# Mutating a minibinder against a transthyretin/hydroxyisourate hydrolase domain

The surface this binder covers is a patch of strands and adjoining loops, where leucine, isoleucine and tryptophan lie among histidines, serines and exposed backbone groups. It belongs to a transthyretin/hydroxyisourate hydrolase domain-containing protein from Pseudomonadota. The 78-residue minibinder meets it with two helices and the loops that follow them.

Target sequence: MAVVSSHALNAVDGSHAGGIAVRLINLDTGETLFDTTMDEGGRLVREIADPEPTARYEMVFETGDYWESRVAQTHGVRIMHEAVVRFTMPDPAGRYHVPLILSPHGLSLWCSTEHG

Starting binder: SRFEEAARRLSRLVKNALEDMWIGDTKEEIKAFLLALRQFYPGIQSVEVELDGDIIFATIVLEVDGEKTTLNFTQKMQ

This is the structural model for those sequences.
């Protein structure tokens, strides 16, 4: 059983960025493994049964909707409405962390793993 | 002021990141993460990180509009 997790922070004020829609897709098969929302603390934890070790996975965060509700923190024309990262899960018992820090026009996103 | 507001917001961001985001296990990884915050807070002048056992000590020098402060953080690794 692998675990995929994330945590979102708002770079403008340092708060947790809650309620962001997020989905995980196996790009090789087209399967959506989950399609959910981050909790109010901006966190996500999902178990993945037997991920394919060589498959390409894509995680999509719907960040545009987050900023639409927070117009006081934005300026200019926003053209970035999603954050997208592709990664692999070579360890079927691995823990894969995909956190992000977001601003209206900027993004910091990284992936890390702990092998069992 | 812009300085005071930036210091407050950066302090909150760093505290939350160190507590909850799994930003790294070594002082080099943590320092690199904190330096990357310059994209959001260009007033960050320098970052230093030390580890003492499982305790992170981070120091960030912030300058905005000619005013400068040193922000200090202490966080036990989870």
């Amino acid at each position: 059983m692998a675990v995929v997790s994330s945590h979102a922070l708002n770079a403008v004020d340092g708060s947790h960025a809650g309620g962001i829609a997020v989905r995980l897709i196996n790009l090789d098969t087209g399967e959506t493994l989950f399609d959910t929302t981050m909790d109010e603390g901006g966190r996500l934890v999902r178990e993945i049964a037997d991920p394919e070790p060589t498959a390409r996975y894509e995680m999509v965060f719907e960040t545009g909707d987050y900023w639409e509700s927070r117009v006081a923190q934005t300026h200019g024309v926003r053209i970035m409405h999603e954050a997208v990262v592709r990664f692999t899960m070579p360890d079927p018992a691995g823990r894969y962390h995909v956190p992000l820090i977001l601003s209206p026009h900027g993004l910091s996103l990284w992936c890390s793993t702990e092998h069992g | 002021s812009r300085f005071e507001e930036a210091a407050r917001r950066l302090s909150r961001l760093v505290k939350n990141a160190l507590e909850d985001m799994w930003i790294g296990d070594t002082k080099e990884e943590i320092k690199a993460f904190l330096l990357a915050l310059r994209q959001f807070y260009p007033g960050i002048q320098s970052v230093e990180v030390e580890l003492d056992g499982d305790i992170i000590f981070a120091t960030i020098v912030l300058e905005v509009d000619g005013e400068k402060t040193t922000l200090n953080f202490t966080q036990k690794m989870q």

All structures and mutation effects here are computed by structure prediction, not measured. Each variant is made from the parent, the best design so far, and compared with it. Mutations are always in the binder and carry forward only where stated.

## W22R

Binder W22, in the loop after helix 1, rests against target R95 and H97. What does arginine do here?

Prediction: The variant binds much more tightly in the model. R22 hydrogen-bonds to target H97 and touches S112. Nearby, binder E19 gains a salt bridge to target R43, and binder D20 a hydrogen bond to target H7. Removing the bulky ring may let this whole stretch settle better. This variant becomes the parent.

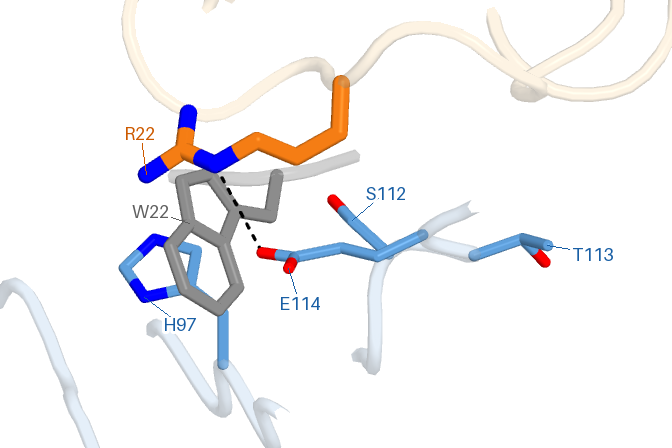
W22R near target H97, S112, T113 and E114, with the old binder overlaid on the new pose, the old side chain gray, the new one orange and target residues blue. Throughout, dashed lines are the polar contacts of just the one model drawn; some don't hold up in repeat predictions, and the text doesn't count them.

## R9K, N16R and Q39M

What follows from changing two positions in helix 1 and one in helix 2?

Prediction: Predicted binding is much weaker. Binder K9 and R16 keep their predecessors' contacts, M39 leans on target S108, and binder D25 leaves target S112. These small shifts do not explain the large loss.

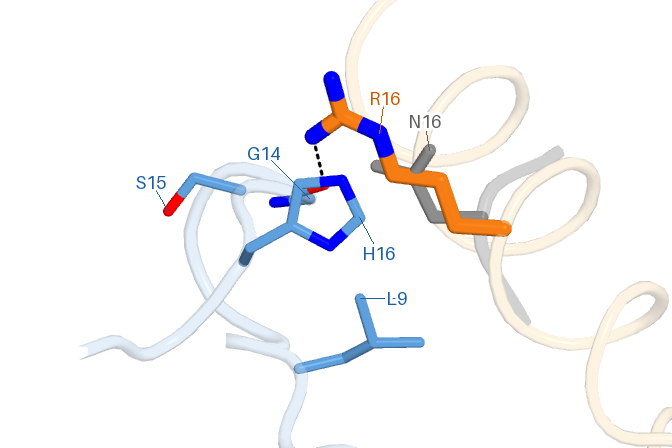
N16R beside target L9, G14, S15 and H16.

## Q39N

Binder Q39, in helix 2, only grazes target G106, L107 and S108. Does a shorter amide matter?

Prediction: Predicted binding is about the same. N39 has no lasting target contact, which suggests that the glutamine contributes little.

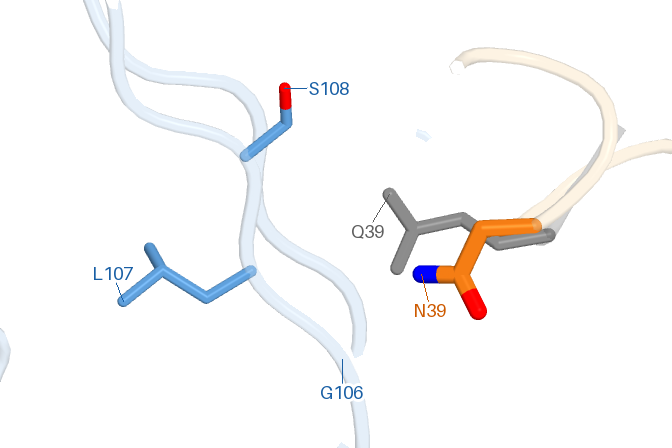
Q39N beside target G106, L107 and S108.

## R12Q, D20Y and R22D

What happens when three charged residues in helix 1 and the following loop are replaced?

Prediction: The predicted effect is strongly negative. Binder Y20 lacks the aspartate's hydrogen bonds to target H7 and H97 and its salt bridge to R43. Binder D22 bonds to target S112 but sits near the like charge of E114, while binder Q12 loses touch with target S15. Lost polar pairing and repulsion are both plausible causes, but neither is isolated.

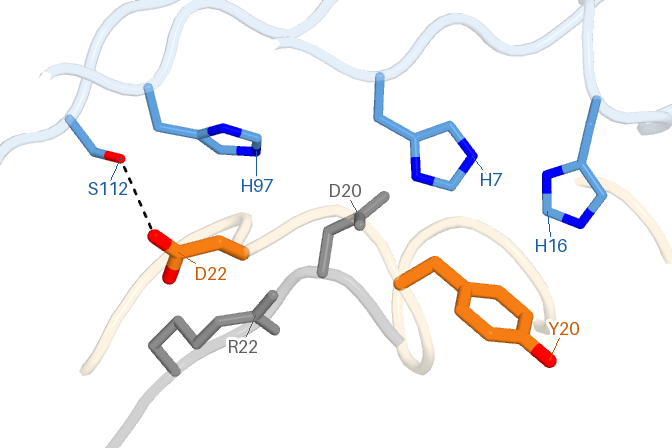
D20Y and R22D near target H7, H16, H97 and S112, with the old binder overlaid on the new pose.

## N16D

How does an acid compare with the similarly shaped amide at this helix 1 position?

Prediction: The variant is predicted to bind far more weakly. Binder D16 still lies against target L9 and H16 but loses the hydrogen bond to the G14 backbone. Asparagine can donate to a backbone carbonyl and aspartate cannot, a likely reason for the loss.

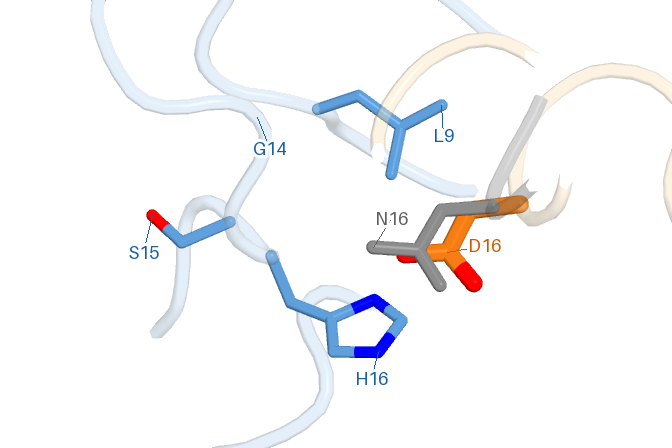
N16D beside target L9, G14, S15 and H16.

## R22S

What does a small polar residue do in place of the loop arginine?

Prediction: The predicted effect is neutral. Binder S22 trades the hydrogen bond to target H97 for one to the T113 backbone, and binder D25 loses its contacts with target S112 and T113. Positive charge at position 22 therefore seems dispensable.

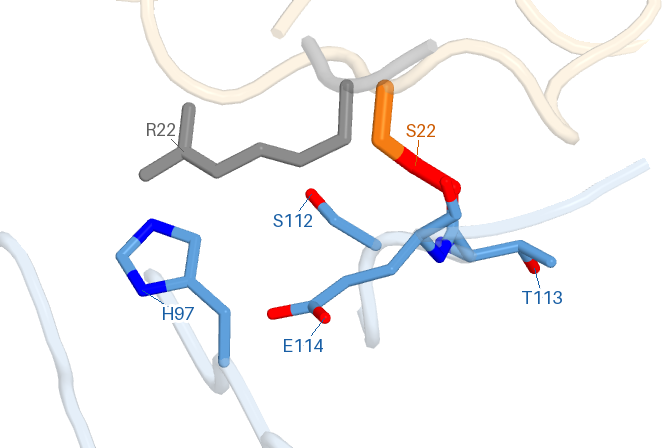
R22S beside target H97, S112, T113 and E114.

## D20V

How does a branched hydrophobic residue fare at the end of helix 1?

Prediction: Predicted binding is much weaker. Binder V20 touches target H7, L9 and H16 but cannot reproduce the aspartate's bonds to H7, H97 and R43. Binder E19 also loses its salt bridge. Nonpolar contact appears a poor substitute for this network.

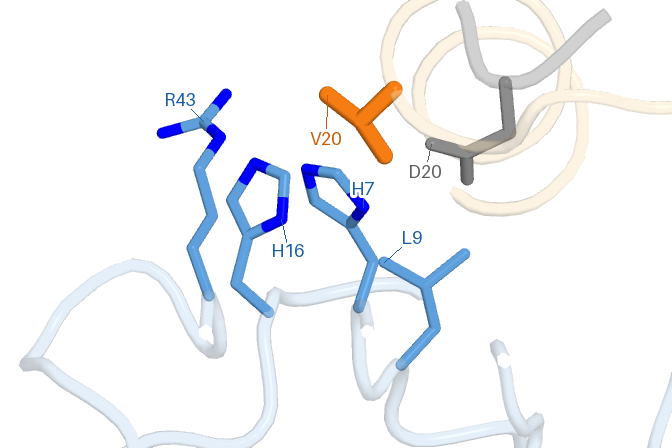
D20V near target H7, L9, H16 and R43, with the old binder overlaid on the new pose.

## R22Y

What does tyrosine, both aromatic and polar, do in the loop?

Prediction: The predicted effect is large and negative. Binder Y22 rests against target H97 and H115, and its backbone bonds to W110. However, binder positions 20 and 22 both lose their hydrogen bonds to target H97, and binder E19 parts from target R43. Since tryptophan also fares poorly and serine is tolerated, a large ring probably disturbs the neighboring polar contacts.

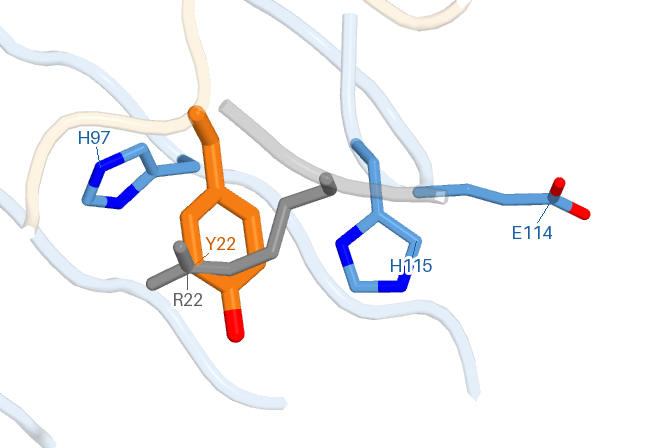
R22Y near target H97, E114 and H115, with the old binder overlaid on the new pose.

## D20I, G24Y and F40L

What comes of an aliphatic replacement in each helix and a tyrosine in the loop between them?

Prediction: Binding is predicted to be far weaker. Binder I20 loses the aspartate's side-chain bonds, though its backbone bonds to target H97. Binder F40 spans target A11, I101, S103 and G106 to S108, whereas leucine reaches only A11. Binder Y24 adds contact with target T113 and E114. Any of the three mutations could contribute to the loss.

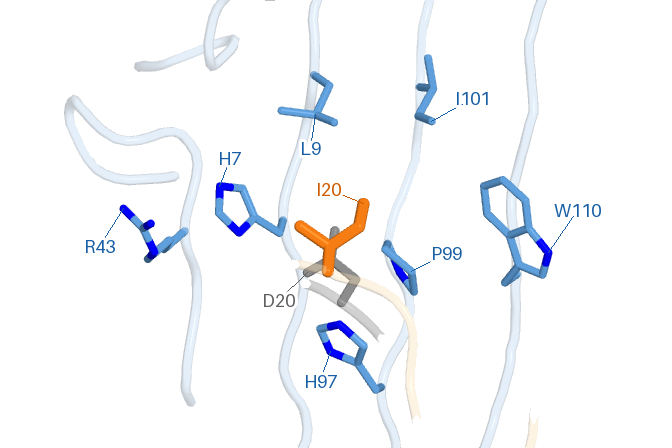
D20I among target H7, L9, R43, H97, P99 and W110.

## D20H, I23D and F33R

What if histidine ends helix 1 while hydrophobic residues in the loop and helix 2 become charged?

Prediction: Predicted binding hardly changes. Binder H20 keeps the hydrogen bonds to target H7 and H97, although the salt bridges to R43 disappear. Binder D23 stays peripheral, and R33 touches target W110 and bonds to S112. Retaining the histidine bonds may cushion the change, or gains and losses may cancel.

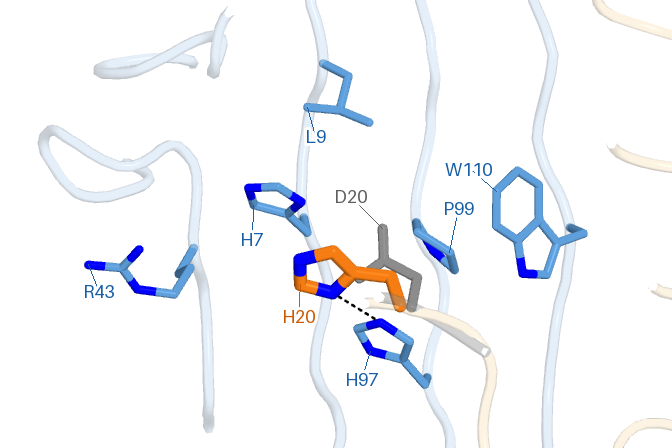
D20H among target H7, L9, R43, H97, P99 and W110.

## R9N

Binder R9, in helix 1, lies against target D13. How does a short neutral amide compare?

Prediction: The variant is predicted to bind more tightly. N9 still touches target D13 and adds a hydrogen bond to the V12 backbone, which may help secure the helix against this loop. The mutation joins W22R in the parent.

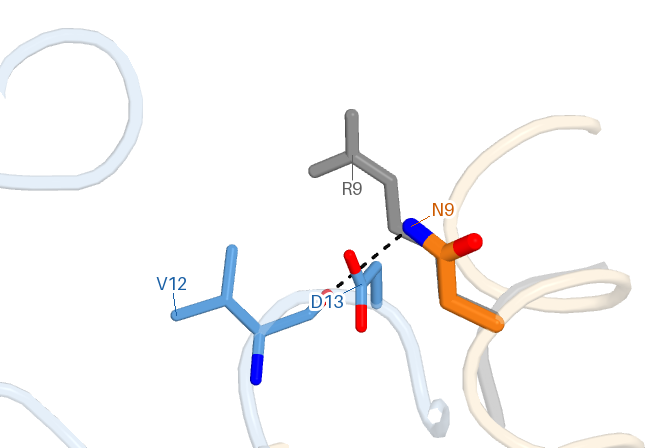
R9N beside target V12 and D13.

## D20Q, I23H and F40W

What results from an amide ending helix 1, a histidine in the loop and a larger ring in helix 2?

Prediction: The predicted effect is strongly negative. Binder Q20 still bonds to target H7 and H97 but loses the salt bridge to R43. Binder H23 makes no stable contact, while W40 loses target G106 and gains a hydrogen bond to S103. The lost charge or added bulk may be responsible. Keeping the histidine bonds is not enough in this combination.

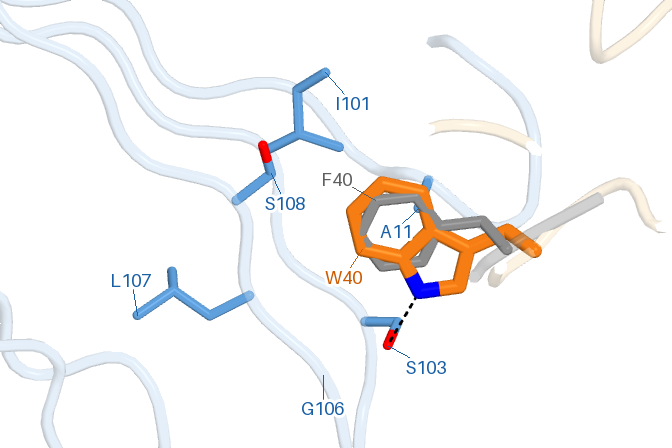
F40W among target A11, I101, S103, G106, L107 and S108.

## D20L

Leucine resembles aspartate in shape but is nonpolar. How does it fare in helix 1?

Prediction: The variant is predicted to bind much more weakly. Binder L20 fits against target H7, L9, P99 and W110, but the bonds to H7, H97 and R43 are gone, as is binder E19's salt bridge. Like valine, it suggests that filling this space cannot replace polar pairing.

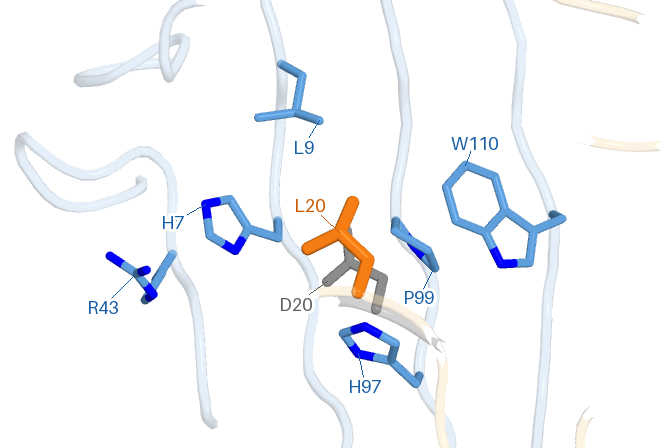
D20L among target H7, L9, R43, H97, P99 and W110.

## K31R, F33I and M77K

What do two mutations in helix 2 and one near the binder's C terminus do together?

Prediction: Predicted binding is stronger. Binder I33 keeps the phenylalanine's contact with target W110 but not with I101, and binder positions 31 and 77 make no lasting target contact before or after. The contacts do not explain the gain, and no single mutation can be credited. All three pass into the parent.

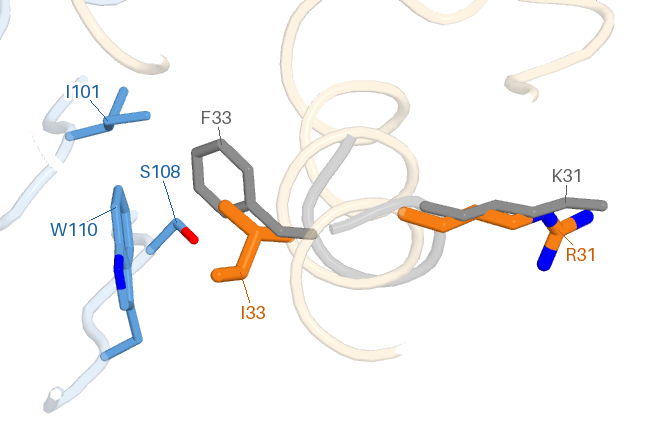
F33I and K31R with target I101, S108 and W110.

## A36L

Binder A36, in helix 2, just brushes target S108. What does a larger side chain do?

Prediction: The predicted effect is negative. L36 also only brushes target S108, so the extra bulk adds no real packing. The contacts leave the loss unexplained.

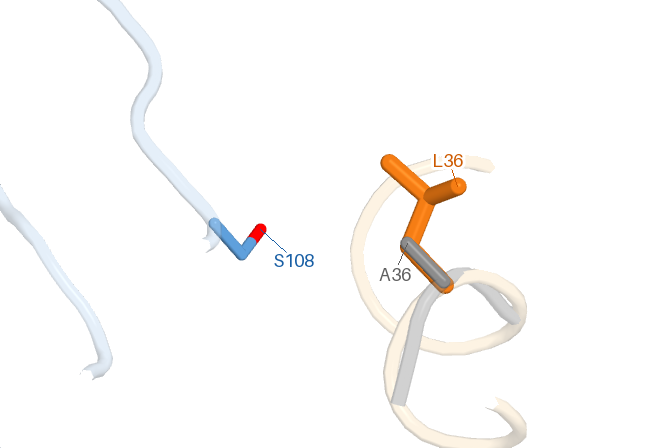
A36L beside target S108.

## M21I

Binder M21, in the loop, rests on target W110. Does a branched replacement matter?

Prediction: Predicted binding is essentially unchanged. I21 has no persistent target contact, but binder D20 now touches target W110, perhaps compensating.

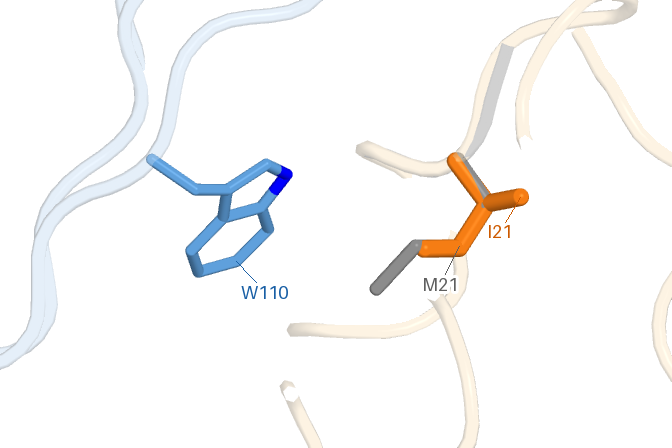
M21I beside target W110.

## E19R, L37I and F40Y

What follows from a charge reversal in helix 1 and two conservative changes in helix 2?

Prediction: The variant is predicted to bind more weakly. Binder R19 loses the salt bridge to target R43, while binder I37 makes fuller contact with target I101. Binder Y40 forms hydrogen bonds with target I101 and S108 but leaves G106 and L107. The broken charge pair or the altered ring packing could each be at fault.

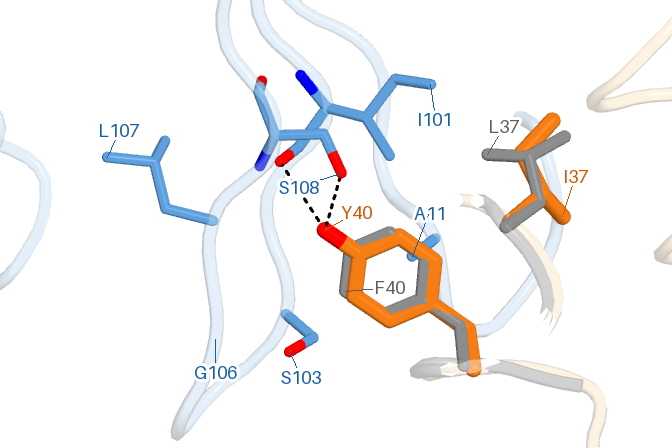
F40Y and L37I among target A11, I101, S103, G106, L107 and S108.

## N9R

What happens when the starting arginine returns to helix 1?

Prediction: The predicted effect is roughly neutral. Binder R9 touches target D13 but loses the hydrogen bond to the V12 backbone. The earlier advantage of asparagine may thus depend on the rest of the sequence. The parent keeps N9.

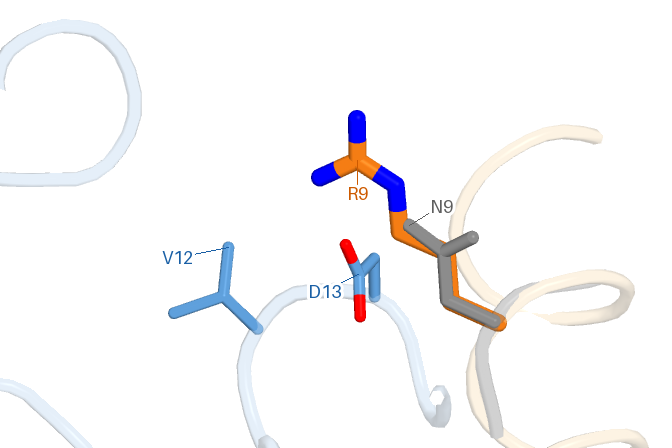
N9R beside target V12 and D13.

## N16S

How does a small hydroxyl side chain compare with this helix 1 asparagine?

Prediction: Predicted binding is weaker. Binder S16 still touches target L9 but loses H16 and the hydrogen bond to the G14 backbone. Serine can donate a hydrogen bond but is probably too short to reach.

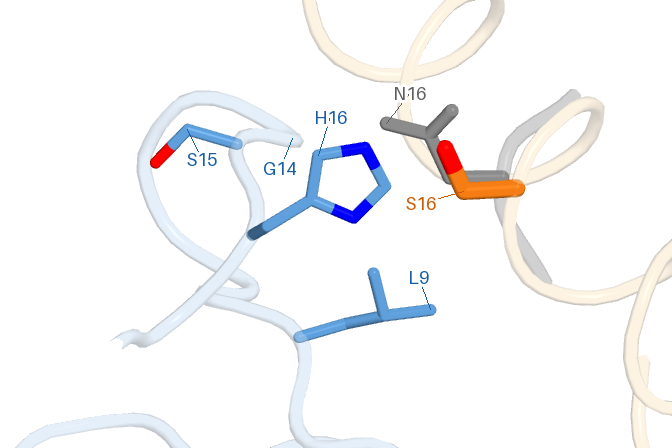
N16S beside target L9, G14, S15 and H16.

## The resulting design

The best design carries R9N, W22R, K31R, F33I and M77K. It is predicted to bind much more tightly than the starting binder, and its interface is modelled with confidence.

Final binder: SRFEEAARNLSRLVKNALEDMRIGDTKEEIRAILLALRQFYPGIQSVEVELDGDIIFATIVLEVDGEKTTLNFTQKKQ

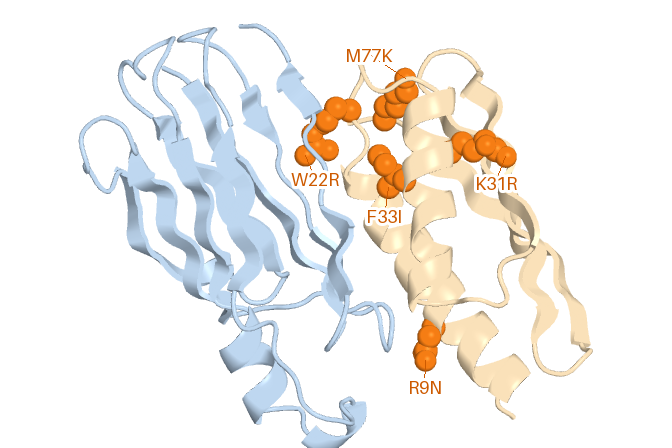
The whole final complex, with the target pale blue, the binder pale orange and side chains that differ from the start as orange spheres.

## What this target wants from a binder

The predictions favor polar pairing at the end of helix 1, where binder D20 hydrogen-bonds to target H7 and H97 and binder E19 pairs with target R43. Histidine is the only replacement tolerated at binder position 20, and it is tested only alongside other mutations. At binder position 22, arginine or serine suits the site.

Along the target loop from A11 to G14, the predictions favor side chains that hydrogen-bond to backbone, as binder N9, R12, N16 and Y41 do. Asparagine is the preferred residue at position 16, whereas its advantage at position 9 depends on context, and Y41 is untested.

Nonpolar contact comes from binder L13 and F40 around target A11 and I101, and from binder M21 and I33 on target W110. Binder L13 is never varied. Every variant replacing F40 has weaker predicted binding, so phenylalanine is the cautious choice, though each of those variants carries other mutations. Binder positions 21 and 39 each accept a conservative change.

In the binder, the predictions argue against hydrophobic residues at position 20, large aromatic rings at 22, aspartate or serine at 16, and leucine at 36.